# A nanobody against phosphopantothenoylcysteine decarboxylase

Target, a bacterial phosphopantothenoylcysteine decarboxylase: MLLRDRKMIVTGGPTREWLDPVRFISNPSTGRMGVAIAEACFGRSKDTVFIHGPIYAELLNAKKFRCTPVETTEDMLKAVLKELEENSVLIMAAAPADYSPENKVVKK

Starting nanobody (numbered sequentially, not by an antibody scheme): QVQLQESGGGLVQAGGSLRLSCAASGNISSIGIVGWYRQAPGKEREFVAAILSSGRTLYADSVKGRFTISRDNAKNTVYLQMNSLKPEDTAVYYCASVHNAYWGQGTQVTVSS

Computed backbone of the complex, before any changes:
């Protein structure tokens, strides 16, 4: 199947996993790789969506592809699953945290 | 290439249960996120549940508490346990490998009232 017929789902930037209302764990990422990949896909694919964590808004200035801002790893995954279609391809340029509140955090 | 095949569909009365299987073949040691989707006649395909390689799970609100997704890596299989089935759960159920959107051919689930 040609790239022209594909929906490209590109993830980028960091995610945040909150430890408490003030502190979070985040992976280092600026989002530049994800933006570059999304831009390259936009002109060559049927559709391109960039699902991204917190990144500087300047990286998205004048970009024409659809953007979906998310904050946490779970929200990024939910956005990917919502966008998935039969002809989609996922390109992960984000480094989502491998933390789950249910698996990694003891709460009282 | 990974190929996916669903099984376990059928006709069941409302309130009943079914377990769907999604068997993966090929080089599945790197199979990542697997999702279940469903499509009723005349409706768009909708997300049902997903399981990550870590074992973390996600569910659509419409099935939360009734459906359970699990995986058995030794058998290269993902399961969808569907309890308390309702007529609105009637659909063709598809499994998909999320990274490259490999889709199974689907299995019909019909819930009679």
């Amino acid at each position: 199947m040609l790239l022209r017929d594909r929906k490209m789902i590109v993830t980028g930037g960091p995610t945040r996993e909150w430890l408490d209302p003030v502190r979070f764990i985040s992976n280092p990422s600026t989002g530049r790789m994800g933006v570059a990949i999304a831009e390259a896909c936009f002109g060559r694919s049927k559709d391109t969506v960039f699902i991204h964590g917190p990144i500087y808004a300047e990286l998205l200035n004048a970009k024409k592809f659809r953007c979906t801002p998310v904050e946490t790893t779970e929200d990024m995954l939910k956005a990917v699953l919502k966008e998935l279609e039969e002809n989609s391809v996922l390109i992960m340029a984000a480094a989502p945290a491998d933390y789950s509140p249910e698996n990694k955090v003891v709460k009282k | 290439q990974v190929q996916l095949q669903e099984s376990g569909g059928g006709l069941v009365q409302a309130g009943g249960s079914l377990r769907l299987s999604c068997a993966a073949s090929g080089n599945i040691s790197s199979i990542g996120i697997v999702g279940w989707y469903r499509q009723a006649p005349g409706k768009e395909r909708e997300f049902v549940a997903a399981i990550l390689s870590s074992g973390r799970t996600l569910y659509a609100d419409s099935v939360k508490g009734r459906f359970t997704i699990s995986r058995d890596n030794a058998k290269n299989t993902v399961y969808l346990q569907m309890n308390s089935l309702k007529p609105e759960d009637t659909a063709v159920y598809y499994c998909a490998s999320v990274h490259n959107a490999y889709w199974g051919q689907g299995t019909q689930v019909t819930v009679s009232s």

All structures here were computed, so every effect on binding is a prediction and not a measurement.

## CDR2 and its neighbors

Candidate 1 made four mutations in the starting binder, the first baseline: Ile33 to Arg, Leu52 to Phe, Arg56 to Thr and Leu58 to Ser. On the target's helix, Ile33 had grazed Leu77, Leu52 had rested against it, Arg56 had formed a salt bridge with Glu74, and Leu58 had contacted Glu74, Leu77 and Lys78. The candidate scored far below the baseline and could not be placed reliably on the target. Losing a charge pair while making a hydrophobic patch more polar may explain this, though no single mutation could be blamed.

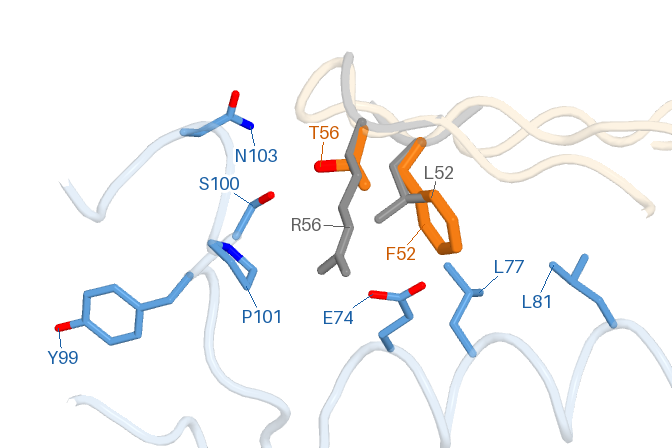
Leu52 to Phe and Arg56 to Thr, overlaid on the baseline pose near target Glu74, Leu77 and Leu81, with old side chains gray, new ones orange and target residues blue. Throughout, dashed lines are the polar contacts of just the one model drawn; the discussion ignores those that don't recur across predictions.

Candidate 2 changed binder Ser29 to Gln, at a CDR1 position with no stable target contact. The mutation was predicted to be neutral and was not kept. Glutamine made no lasting contact either, so the swap of polar side chains probably went unfelt at the interface.

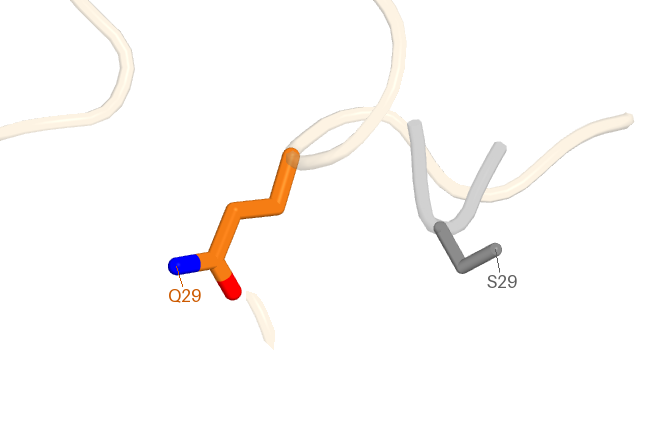
Ser29 to Gln, with the old binder overlaid on the new pose and no target residue near enough to draw.

Candidate 3 combined Arg56 to Tyr with Val98 to Ile. Besides giving up the salt bridge to target Glu74, it altered a CDR3 valine that lay against target Leu81 and Leu84. The predicted effect was strongly negative, and no dependable pose emerged. Either the missing charge or crowding by isoleucine's extra carbon could have been responsible.

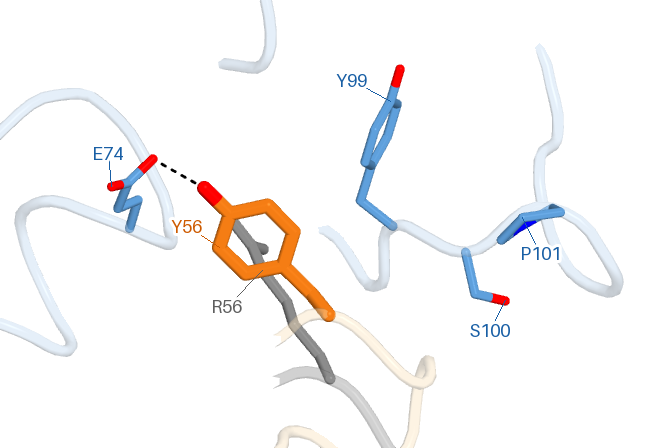
Arg56 to Tyr, with target Glu74, Tyr99, Ser100 and Pro101.

Candidate 4 carried Ser54 to Arg, Leu58 to Asn, His99 to Phe and Asn100 to Arg. Ser54 had no regular partner and Leu58 lay on the target helix, while His99 contacted target Met92 and Asn100 brushed target Ser88. This combination was inferior by the score, and its placement was uncertain. A polar replacement for Leu58 was again a suspect, but only one of four.

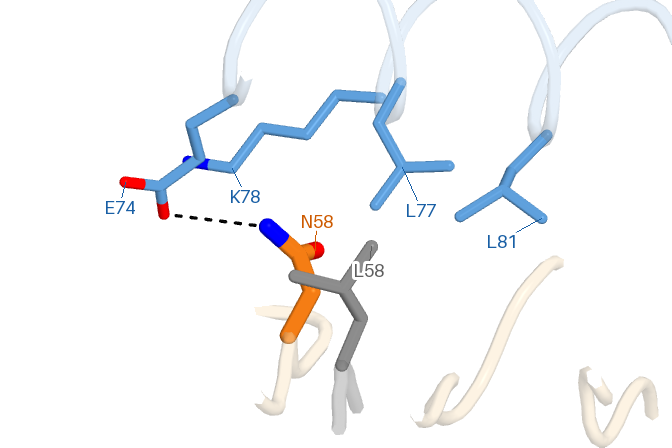
Leu58 to Asn, with target Glu74, Leu77, Lys78 and Leu81.

## CDR3 and the target's loops

Candidate 5 paired Asn100 to Asp with Ala101 to Gly, both in CDR3. The asparagine had only just reached target Ser88, and the alanine had sat against it. The pair was predicted to improve binding greatly and became the baseline. The backbone of Asp100 now hydrogen-bonded to target Arg6, and Gly101 made main-chain hydrogen bonds with the backbone of target Asn87 and Ser88. Glycine has no side chain and can adopt unusual backbone angles, which probably let the two chains approach closely.

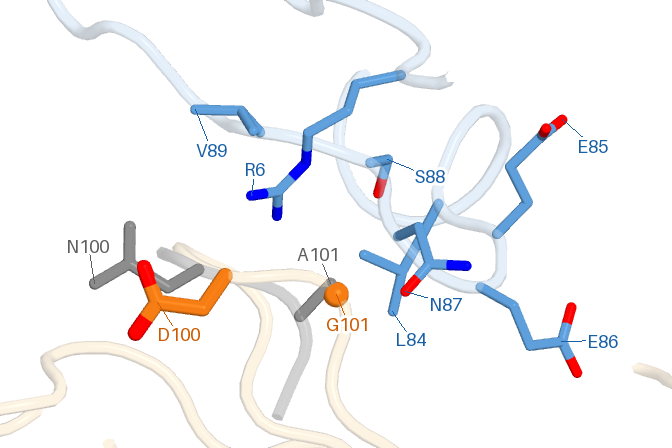
Ala101 to Gly and Asn100 to Asp, with target Arg6 and the stretch from Leu84 to Val89.

Candidate 6 changed only Asp100 to Ser, at the residue whose backbone bonded to target Arg6. It scored below the baseline, so aspartate stayed. The hydrogen bond survived, leaving the contacts unable to explain the drop. A negative charge near the arginine may have helped even without a stable salt bridge.

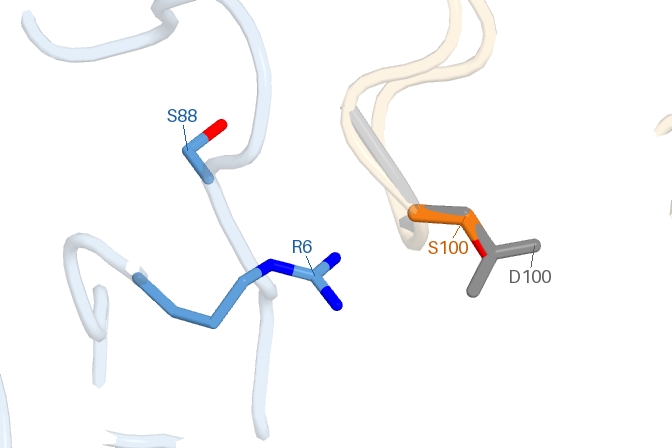
Asp100 to Ser, with target Arg6 and Ser88.

Candidate 7 brought together Ser29 to Gln, Ile33 to Met, His99 to Asp and Tyr102 to Ser. Ser29 and Tyr102 had no consistent contacts, and Ile33 skimmed target Leu77 and Leu90. His99 paired its backbone with that of target Leu90 and leaned on Leu90 and Met92. The set proved superior by the score, and all four mutations entered the baseline. Met33 packed against target Leu81, Asp99 kept only the backbone bond, and Gln29 and Ser102 found no steady partner. Flexible methionine may have fitted the hydrophobic surface better, but its contribution was not isolated.

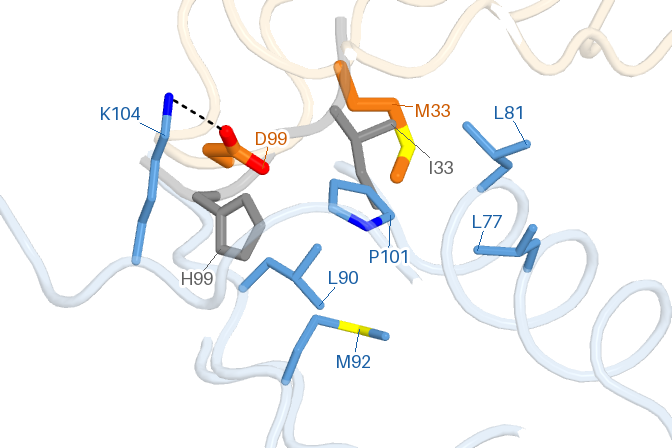
His99 to Asp and Ile33 to Met, with target residues including Leu77, Leu81, Leu90 and Met92.

In candidate 8, the mutation was Ser97 to Ala, at a CDR3 residue in marginal contact with target Leu84. The score was essentially unchanged, and serine was retained. Ala97 had no persistent contact. Elsewhere, binder Gln1 gained a hydrogen bond to target Asn87, and binder Lys64 came near the like-charged target Lys78. The serine hydroxyl seemed to contribute little.

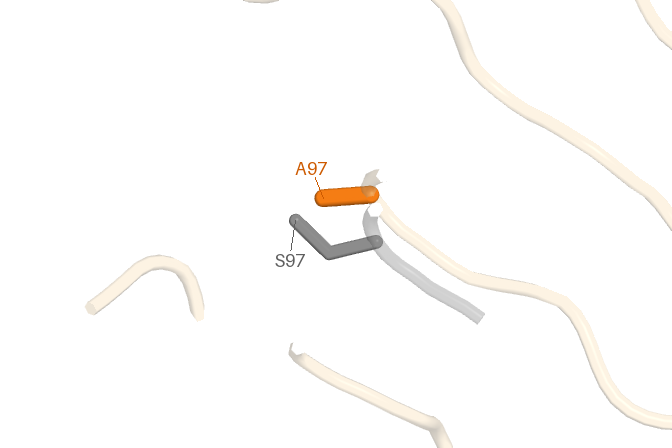
Ser97 to Ala, with no target residue close enough to show.

## Around target Leu77

Candidate 9 altered CDR2 with Leu52 to Tyr and Ser53 to Gly. Leu52 lay against target Leu77, whereas Ser53 had no lasting contact. Together they were predicted to be strongly deleterious. Tyr52 still reached Leu77 and Gly53 gained no partner, so the contacts offered no explanation. The ring may have fitted poorly, or glycine may have loosened the loop.

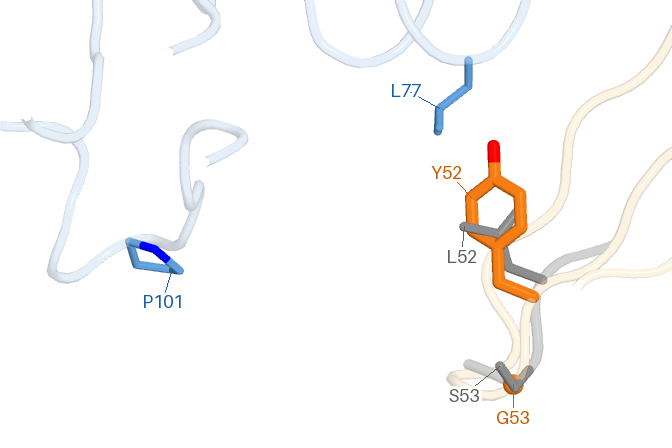
Leu52 to Tyr and Ser53 to Gly, with target Leu77 and Pro101.

Candidate 10 changed Gly32 to Phe in CDR1, where the glycine had no stable hold on the target. The predicted effect was positive, and this became the baseline. Phe32 packed against target Leu77, Leu90 and Met92, spanning helix and strand. Binder Tyr37 gained packing with target Leu81, and the Gln1 bond and Lys64 proximity seen in candidate 8 reappeared. The ring probably covered hydrophobic surface that glycine had left open.

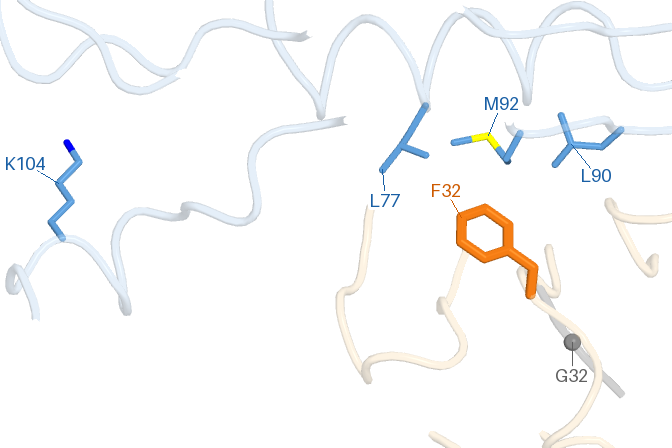
Gly32 to Phe, with target Leu77, Leu90, Met92 and Lys104.

## The CDR3 backbone

Candidate 11 comprised Met33 to Ile, Asp99 to Gln, Asp100 to Asn and Gly101 to Ala. Met33 had contacted target Leu81, while the three CDR3 residues had bonded through their backbones to target Leu90, Arg6, Asn87 and Ser88. These mutations were predicted to impair binding severely. The pose shifted and those backbone bonds vanished. Ile33 met target Leu77, Gln99 met Met92, Asn100 had no steady partner, and Ala101 grazed Leu84 and Ser88. Binder Phe32 lost target Leu90 and Met92, and Gln1 lost its bond. Arg56 regained its salt bridge to target Glu74, apparently too little to offset the detached backbone.

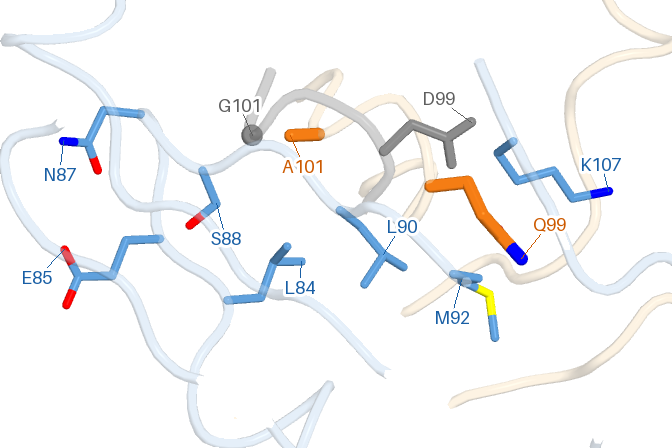
Gly101 to Ala and Asp99 to Gln, with target residues including Asn87, Ser88, Leu90 and Met92.

Candidate 12 joined Val98 to Tyr with Gly101 to Asn. The valine had rested on target Leu84, and the glycine had paired with the backbone of target Asn87 and Ser88. It scored far below the baseline, with no trustworthy pose. Both mutations added bulk where the chains ran close, so crowding was a plausible cause.

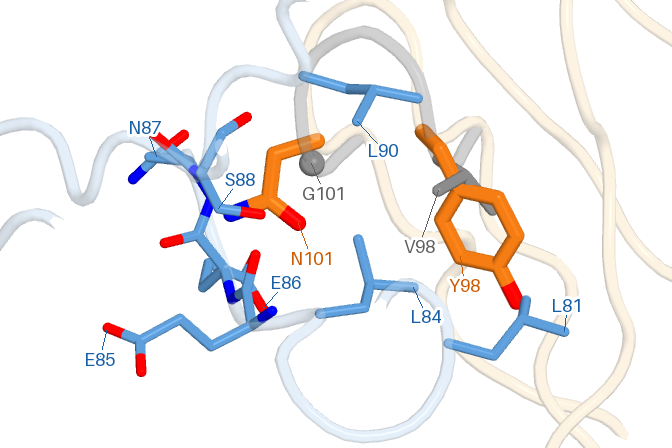
Gly101 to Asn and Val98 to Tyr, overlaid on the baseline pose near target Leu81, Leu84, Asn87 and Ser88.

Candidate 13 introduced Leu52 to Tyr, Asp99 to Ser, Asp100 to His and Gly101 to Val. These replaced a contact with target Leu77 and all three residues making the CDR3 backbone bonds. The result was markedly inferior by the score, and its position on the target was unresolved. Branched valine may have obstructed backbone pairing, although the other mutations confounded that reading.

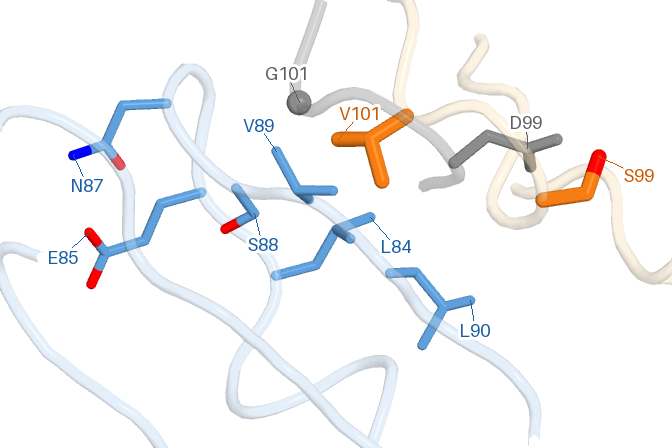
Gly101 to Val and Asp99 to Ser, with target residues including Asn87, Ser88, Val89 and Leu90.

Candidate 14 made Gly101 to Ala alone, adding one methyl group to the residue paired with target Asn87 and Ser88. The mutation was predicted to be highly deleterious. Ala101 pressed against target Glu86 and Ser88 but made no backbone bonds to them or to Asn87. Binder Val98 gained contact with target Leu81, while Gln1 lost its bond to Asn87, Tyr37 its packing with Leu81, and Arg56 its packing with Leu77. This isolated change suggested that even a methyl group disrupted the pairing, consistent with the asparagine and valine candidates.

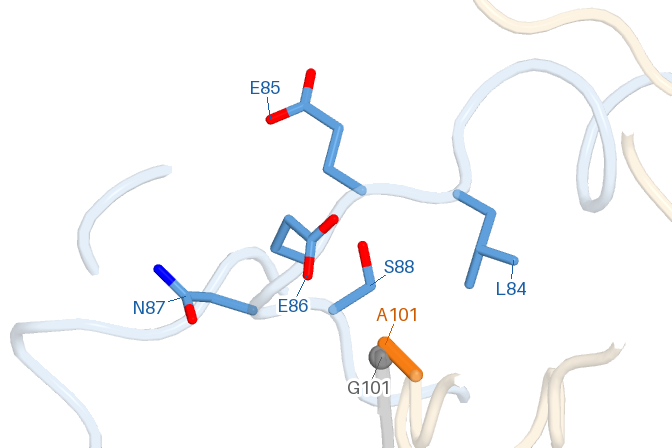
Gly101 to Ala, with the target stretch from Leu84 to Ser88.

## The helix face and the strand

Candidate 15 contained Ala50 to Leu and Leu58 to Ile, at CDR2 positions touching target Leu81 and Leu77, respectively. The predicted effect was sharply negative, and the binder had no convincing placement. Both new residues were hydrophobic, so shape was the likelier problem: leucine is much larger than alanine, and isoleucine branches nearer the backbone than leucine.

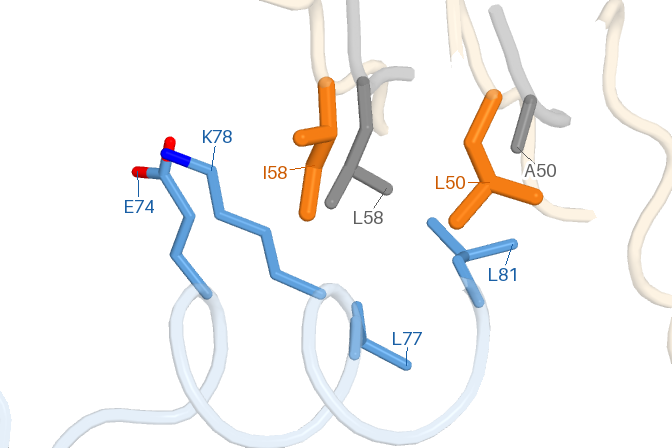
Leu58 to Ile and Ala50 to Leu, with target Glu74, Leu77, Lys78 and Leu81.

Candidate 16 changed Asp99 to Leu, at the binder residue paired with the backbone of target Leu90. It scored below the baseline. Leu99 kept the bond and added packing against Leu90, and binder Leu58 reached target Lys78. However, Phe32 lost Leu90, and both Met33 and Tyr37 lost their packing with target Leu81. The leucine may have competed with Phe32 and disturbed the surrounding fit.

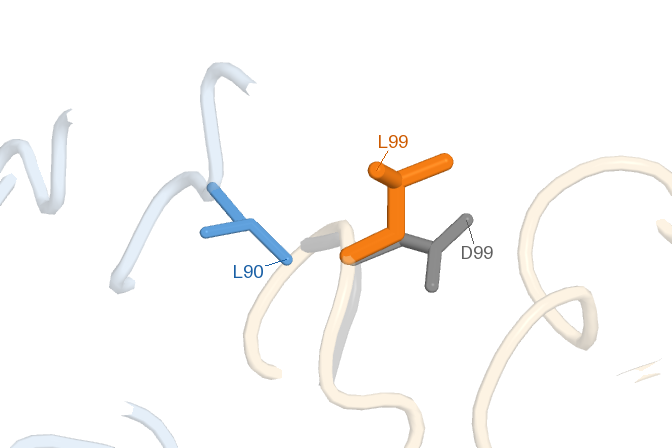
Asp99 to Leu, with target Leu90.

## What the target wants from a binder

The best design was candidate 10, which scored far above the start and had a confidently modeled interface. It carried Ser29 to Gln, Gly32 to Phe, Ile33 to Met, His99 to Asp, Asn100 to Asp, Ala101 to Gly and Tyr102 to Ser.

Its sequence: QVQLQESGGGLVQAGGSLRLSCAASGNIQSIFMVGWYRQAPGKEREFVAAILSSGRTLYADSVKGRFTISRDNAKNTVYLQMNSLKPEDTAVYYCASVDDGSWGQGTQVTVSS

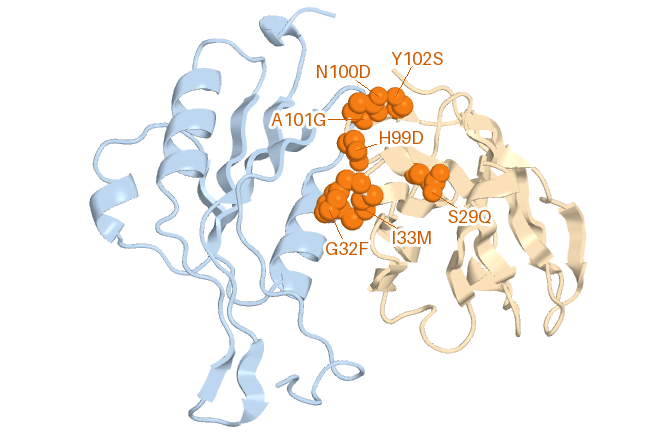
The final complex, with the target pale blue, the binder pale orange and side chains that differ from the start as orange spheres.

The predictions favored well-fitted nonpolar cover for the target's hydrophobic surface. Binder Phe32 spanned target Leu77, Leu90 and Met92, with Leu52, Leu58 and Arg56 also against Leu77. Binder Met33, Tyr37, Phe47 and Ala50 surrounded target Leu81, while Tyr37, Val98 and Trp103 covered Leu84. Tyr37 also hydrogen-bonded to the Leu81 backbone.

They also favored a close CDR3 backbone, bonded to target Leu90, Arg6, Asn87 and Ser88. That arrangement preferred glycine at binder position 101, aspartate over serine at 100, and aspartate over leucine at 99. Binder positions 29 and 97 tolerated the modest changes tried.

The clearest things to avoid were a side chain at binder position 101 and new packing that displaced existing contacts. The predictions also argued against enlarging binder residues 50, 52 and 98 or replacing Arg56 and Leu58, though less certainly, because those mutations were never tried alone.